Client: The target is elongation factor P from Erythrobacteraceae, or possibly one domain of it. Its sequence: MGKSIASRFDHIDIEKSTLRAVIINDDELTLEMDFCLEPQHPDYEEPGEDEECCWHPGLLKFAGISKLQLDRRETDKDGIQRRFAIQKFNIEGTKFDMECEWGDIHLAARSIRVLTE

The starting nanobody: QVQLQESGGGLVQAGGSLKLSCTASGLKLRRYALGWFRQIARKKREFVASIRGFLRTTNYLDSVKGRFIISRDDAKNTLYLQMNSLKPEDTAVYYCAAKGKSDDDMNPENMKYWGQGTQVTVSS

Folding the sequences together gives this model.
Amino acid sequence: MGKSIASRFDHIDIEKSTLRAVIINDDELTLEMDFCLEPQHPDYEEPGEDEECCWHPGLLKFAGISKLQLDRRETDKDGIQRRFAIQKFNIEGTKFDMECEWGDIHLAARSIRVLTE
Amino acid sequence: QVQLQESGGGLVQAGGSLKLSCTASGLKLRRYALGWFRQIARKKREFVASIRGFLRTTNYLDSVKGRFIISRDDAKNTLYLQMNSLKPEDTAVYYCAAKGKSDDDMNPENMKYWGQGTQVTVSS
């Protein structure tokens, strides 16, 4: 039975968040995100009328990665940078799986960090 | 009661520099795609530069690349435009703007918040 990872992410709802970019450097994967903050987050503010969430920019950083698989679905034809909706997100031990409009992301990592500053 | 307020405009000789500031109240700039636009007399507002996201990804009008630098100071809730090697054709009213909901289209029609503008005049 998988446990919620909410305690690792300090009141951030990853599945409601969006992905902007996937960046790979050596043994590190970085996901540039617009995080969806939950009300208990210290930076939370009520979303505006047009907003589904209280959005907050940040990074998910995976270090010491292995077994990396990136199955990209979309091609940028117009050079317009997009926000990719996240459809599924799962962490089991050291394994991380994400399905999103960008594509599918699978890896094992020794650490995962959330950066909002 | 969102307000964006530009400052730093003025008169400068060609080849000179100016730094524009845009201070925000009622919103946190880091949460928005932000841009500078300019209006040359009797023309529509045109895109100059944008910055967004945690990584501060930037984009520039081709004619200002290498001369203008957009930046964002999250602690001061302030957007900047450093303008170097100014030319007479850079003369315009400069506006800061913040994008509302939607994709990364920096079309002026889709910007949600605008400042009142600051005049930059570059003499030969």

What is the site like?

Consultant: The target's strands present hydrophobic W55, P57, L59 and L115 alongside charged R20, E32 and D34. Its loops add acidic D43, E45, D50 and E117, and basic R83. All structures and outcomes here are computer predictions, not measurements. Numbering is sequential along each chain, not by an antibody scheme.

Client: The first round makes F54L, K101W and S102P. What happens?

Consultant: The trio is predicted to improve binding and becomes the parent sequence, on which later changes build. In CDR3, K101 and S102 hardly engage the target. W101 lies against target R20, W55, H56 and P57 and hydrogen-bonds to D34, while P102 meets target D34, W55 and R83. In CDR2, L54 covers the same patch as phenylalanine. The CDR3 contacts probably help, but the pose also shifts, and no change is isolated.

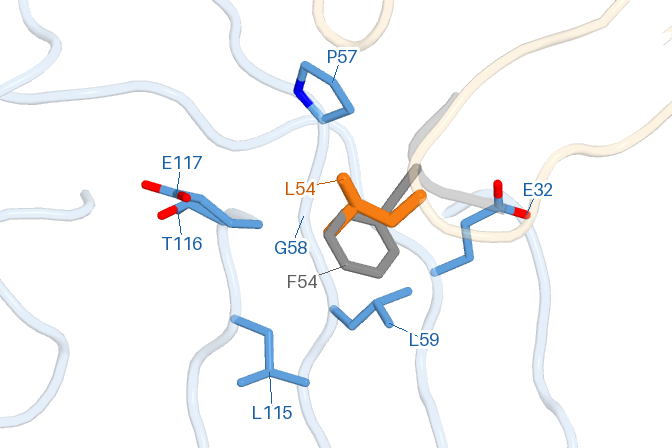
F54L beside target P57, L59 and L115, with the old side chain gray, the new one orange and target residues blue. Here and below, any dashes link polar atoms that lie close in one sampled model; the text follows the consensus of the predictions, so the two can differ.

Client: What about R30T with P102M?

Consultant: That pair comes out behind in the prediction. In CDR1, threonine gives up R30's salt bridge to target E117. Methionine keeps proline's packing but loses its backbone hydrogen bond to target R20. Either loss could matter.

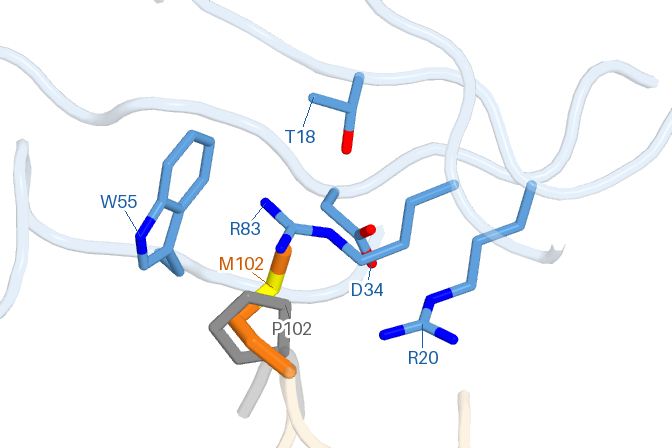
P102M with target R20, D34, W55 and R83.

Client: And R52Q with L54P?

Consultant: The calculation disfavors them. Q52 removes a positive charge near target R20, but P54 no longer reaches target L115, T116 and E117. The lost packing may outweigh any relief from repulsion.

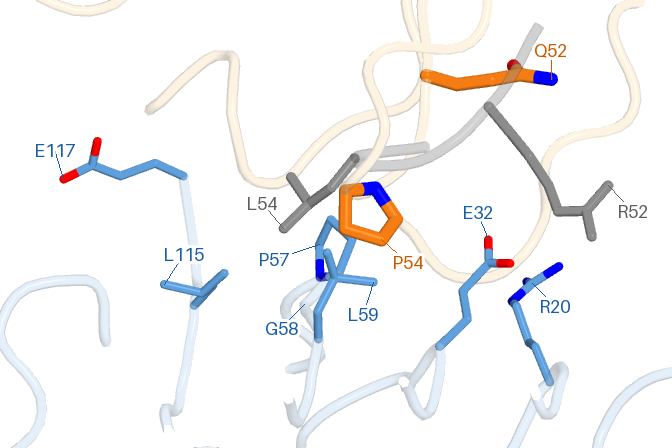
L54P and R52Q near target R20, E32, L59 and L115.

Client: How do L55R and D104E fare?

Consultant: They are predicted to impair binding. In CDR2, R55 adds a salt bridge to target E32, and in CDR3, E104 keeps the bridge to target R20. Binder R31 loses its hydrogen bond to target H56, but the contacts do not clearly explain the result.

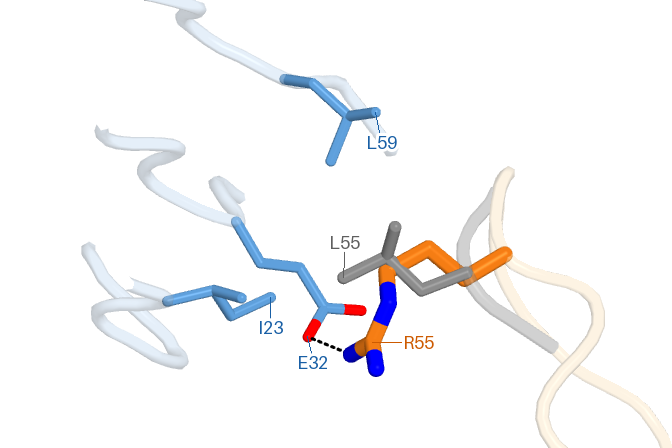
L55R beside target I23, E32 and L59.

Client: What comes of L55H and W101Y?

Consultant: This round falls far behind in the prediction. H55 trades leucine's contacts with target E32 and L59 for I23. Y101 rests only on target W55, without tryptophan's broader packing or its hydrogen bond to target D34. Both loops seem to lose their fit.

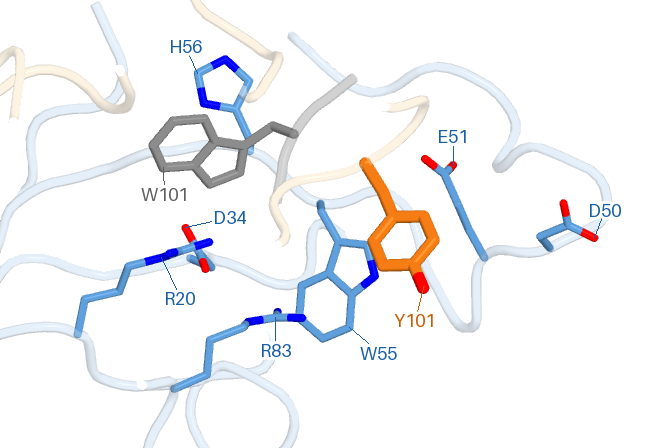
W101Y near target R20, D34, W55 and H56.

Client: And L54S with L55I?

Consultant: They are predicted to diminish binding sharply. I55 keeps leucine's partners. Small, polar S54 hydrogen-bonds to the target backbone at P57 and T116 but leaves L59 and L115, suggesting that polar bonds replace hydrophobic packing poorly here.

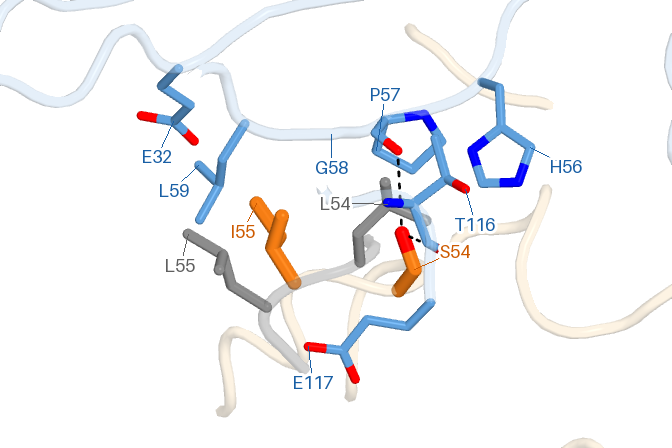
L54S and L55I near target E32, P57, L59 and T116, with the old binder laid onto the new pose.

Client: What do R31Y, R52W and D104W do?

Consultant: Together they are computed to be strongly unfavorable, and the nanobody cannot be placed reliably. Bulky aromatics replace charged residues, including R31 and D104, which pair with target E45 and R20 respectively. Losing those salt bridges is a plausible cause.

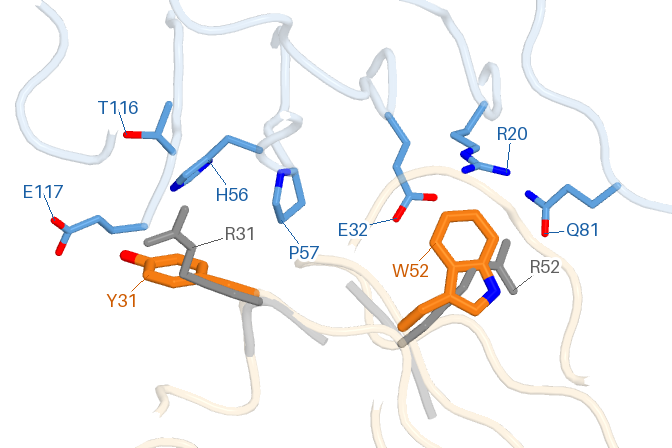
R31Y and R52W with target R20, E32, H56 and P57.

Client: How about R31Q and P102T?

Consultant: The calculation heavily disfavors the pair. Neutral Q31 still touches target H56 but loses arginine's salt bridge to E45 and hydrogen bond to the D43 backbone. T102 loses contact with target D34. I suspect the acidic loop needs that positive charge, though both changes may contribute.

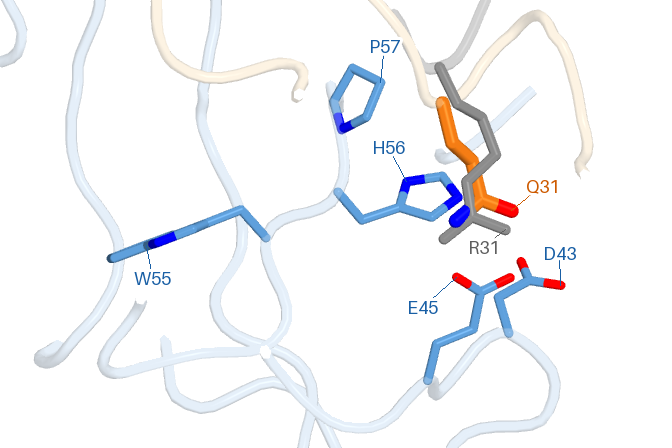
R31Q beside target D43, E45 and H56.

Client: And R30S with P102S?

Consultant: These are predicted to impair binding. S30 lacks the salt bridge to target E117, and S102 only grazes target R83, without proline's packing or backbone bond to target R20. Both serines appear to offer too little contact.

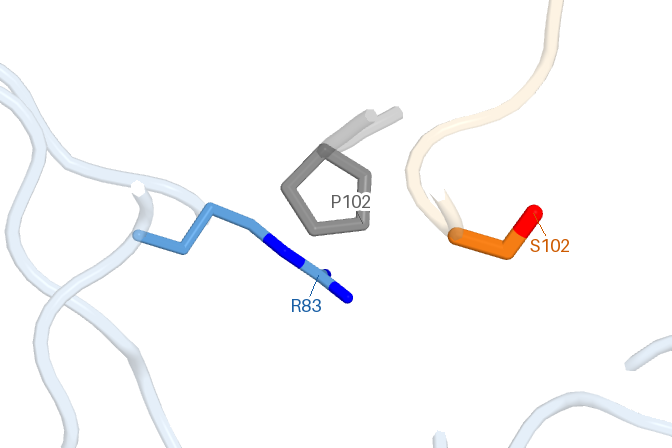
P102S near target R83, with the old binder laid onto the new pose.

Client: What follows from T57P and P102I?

Consultant: The design comes out far behind in the prediction. I102 retains proline's contacts, and binder T57 has little contact to lose. Proline at 57 might distort CDR2, and binder R30 moves from target E117 to D43, but the size of the drop is unexplained.

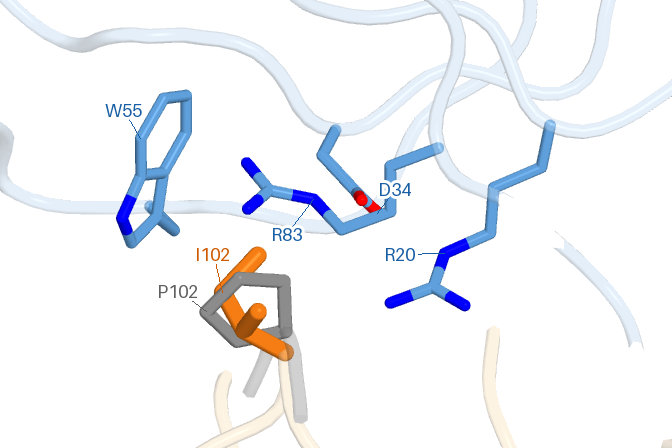
P102I with target R20, D34, W55 and R83.

Client: What about L27V and T57R?

Consultant: They are predicted to boost binding, and both enter the parent sequence. Binder position 27 makes no lasting contact either way. Where threonine only brushes target E32, the longer, positive R57 forms a salt bridge with it and also meets target Q81. That makes T57R the likelier contributor.

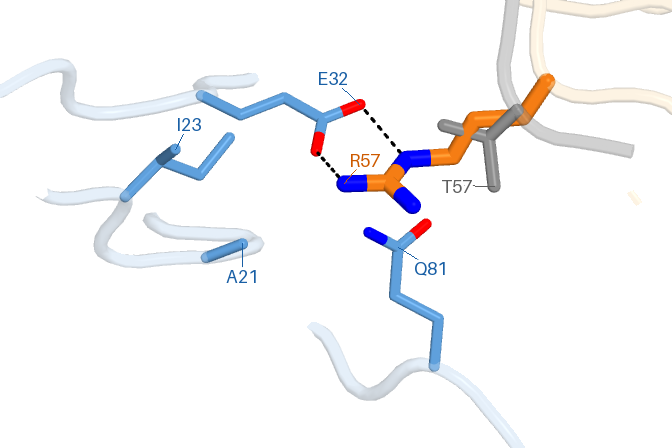
T57R near target A21, I23, E32 and Q81.

Client: And W101V with P102K?

Consultant: The calculation favors this pair, which is carried forward too. V101 loses the hydrogen bond to target D34 yet still sits against D34, W55 and P57. K102 gives up proline's packing and reaches the backbone of target D50. Both new residues hydrogen-bond through their backbones to target R83, so CDR3 seems to find a different grip.

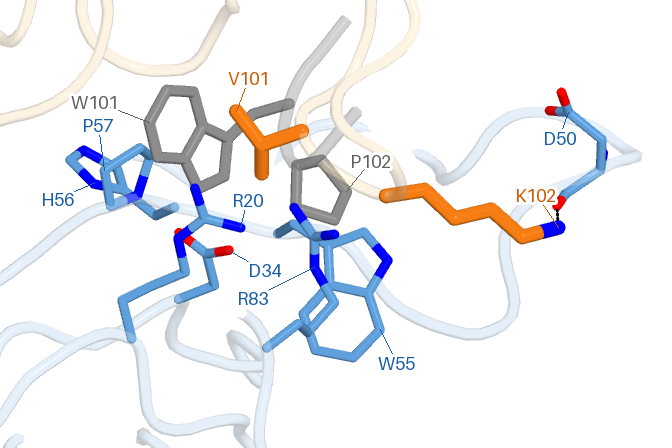
W101V and P102K among target D34, D50, W55, P57 and R83.

Client: How do L29I and V101W compare with that parent sequence?

Consultant: They are computed to be unfavorable. Binder position 29 stays out of contact, and W101 regains the bond to target D34. Elsewhere, binder K28 loses its bond to target E45, and binder R52 its salt bridge to D34, perhaps through a change in seating.

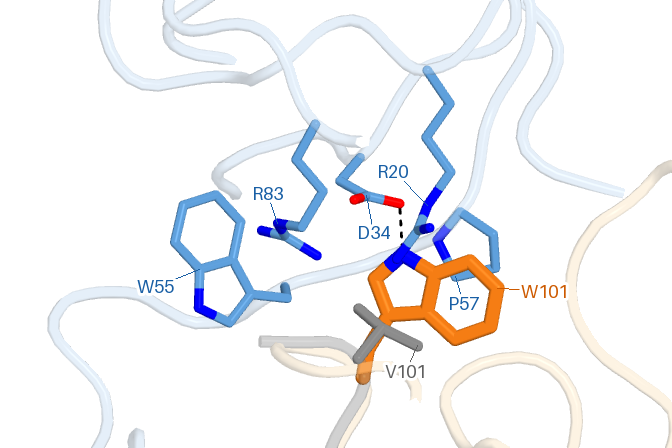
V101W with target R20, D34, W55, P57 and R83.

Client: And L34M with V101W?

Consultant: This round also comes out behind in the prediction. Binder position 34 has no stable target contact, and W101 merely matches valine's partners, while CDR1 loses contacts with target E45, T116 and E117. Both tryptophan rounds suggest that valine suits position 101 better beside K102, though neither isolates it.

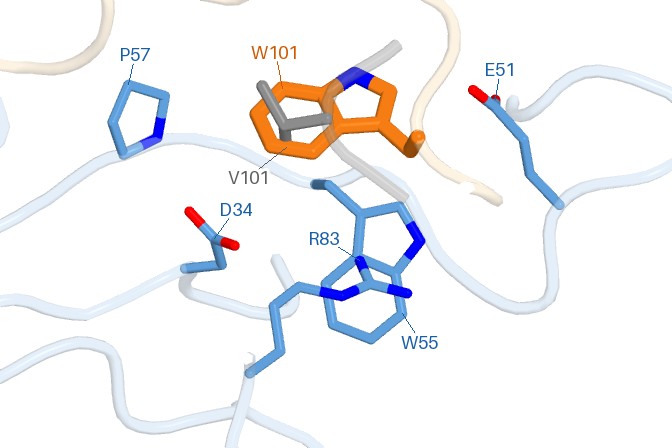
V101W with target D34, E51, W55, P57 and R83.

Client: What about K28G, R30Q and L55E?

Consultant: They are predicted to diminish binding greatly, leaving no trustworthy pose. In the parent sequence, K28 and R30 both pair with target D43, and L55 rests against target E32. Removing those positive charges and placing an acid beside an acid probably both hurt.

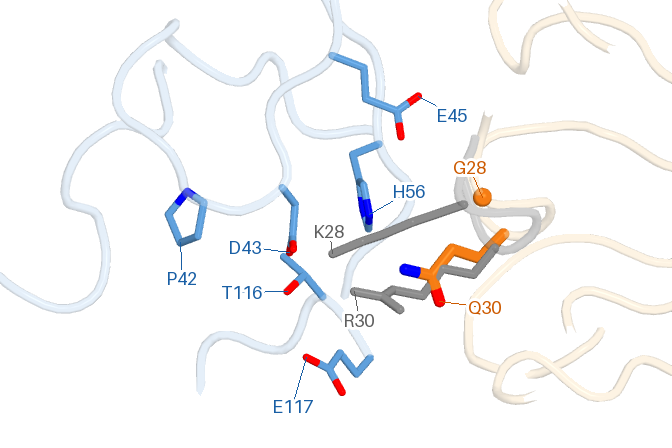
R30Q and K28G near target D43, E45, H56 and E117.

Client: Which design is best overall?

Consultant: The one from round twelve, predicted to bind far better than the start, with a confidently modelled interface. It carries L27V, F54L, T57R, K101V and S102K: QVQLQESGGGLVQAGGSLKLSCTASGVKLRRYALGWFRQIARKKREFVASIRGLLRRTNYLDSVKGRFIISRDDAKNTLYLQMNSLKPEDTAVYYCAAKGVKDDDMNPENMKYWGQGTQVTVSS

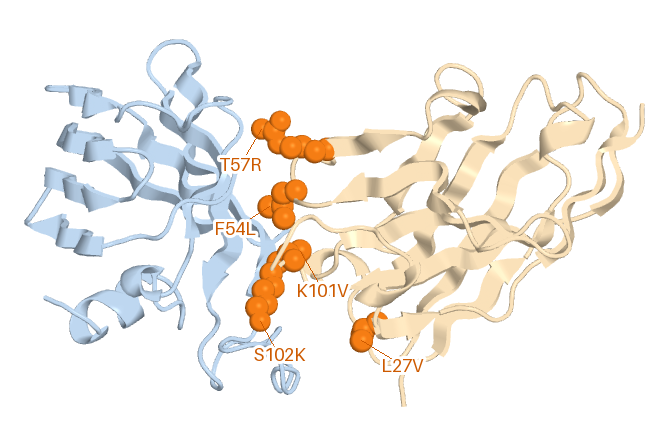
The final complex, with the target pale blue, the binder pale orange and side chains that differ from the start as orange spheres.

Client: So what does this target want from a binder?

Consultant: The predictions favor a basic CDR1, with K28, R30 and R31 facing target D43, E45 and E117. In CDR2, they favor leucines at 54 and 55 on the patch around target L59, and R57 paired with target E32. In CDR3, they favor compact, hydrophobic V101 on target W55 and P57, combined with K102 reaching target D50, while D104 pairs with target R20 and R83.

Because the changes come in groups, these preferences are inferences. The calculation disfavors designs that strip CDR1's positive charges, put serine or proline at binder position 54, put polar or charged side chains at 55, or swap the charged contacts for bulky aromatics.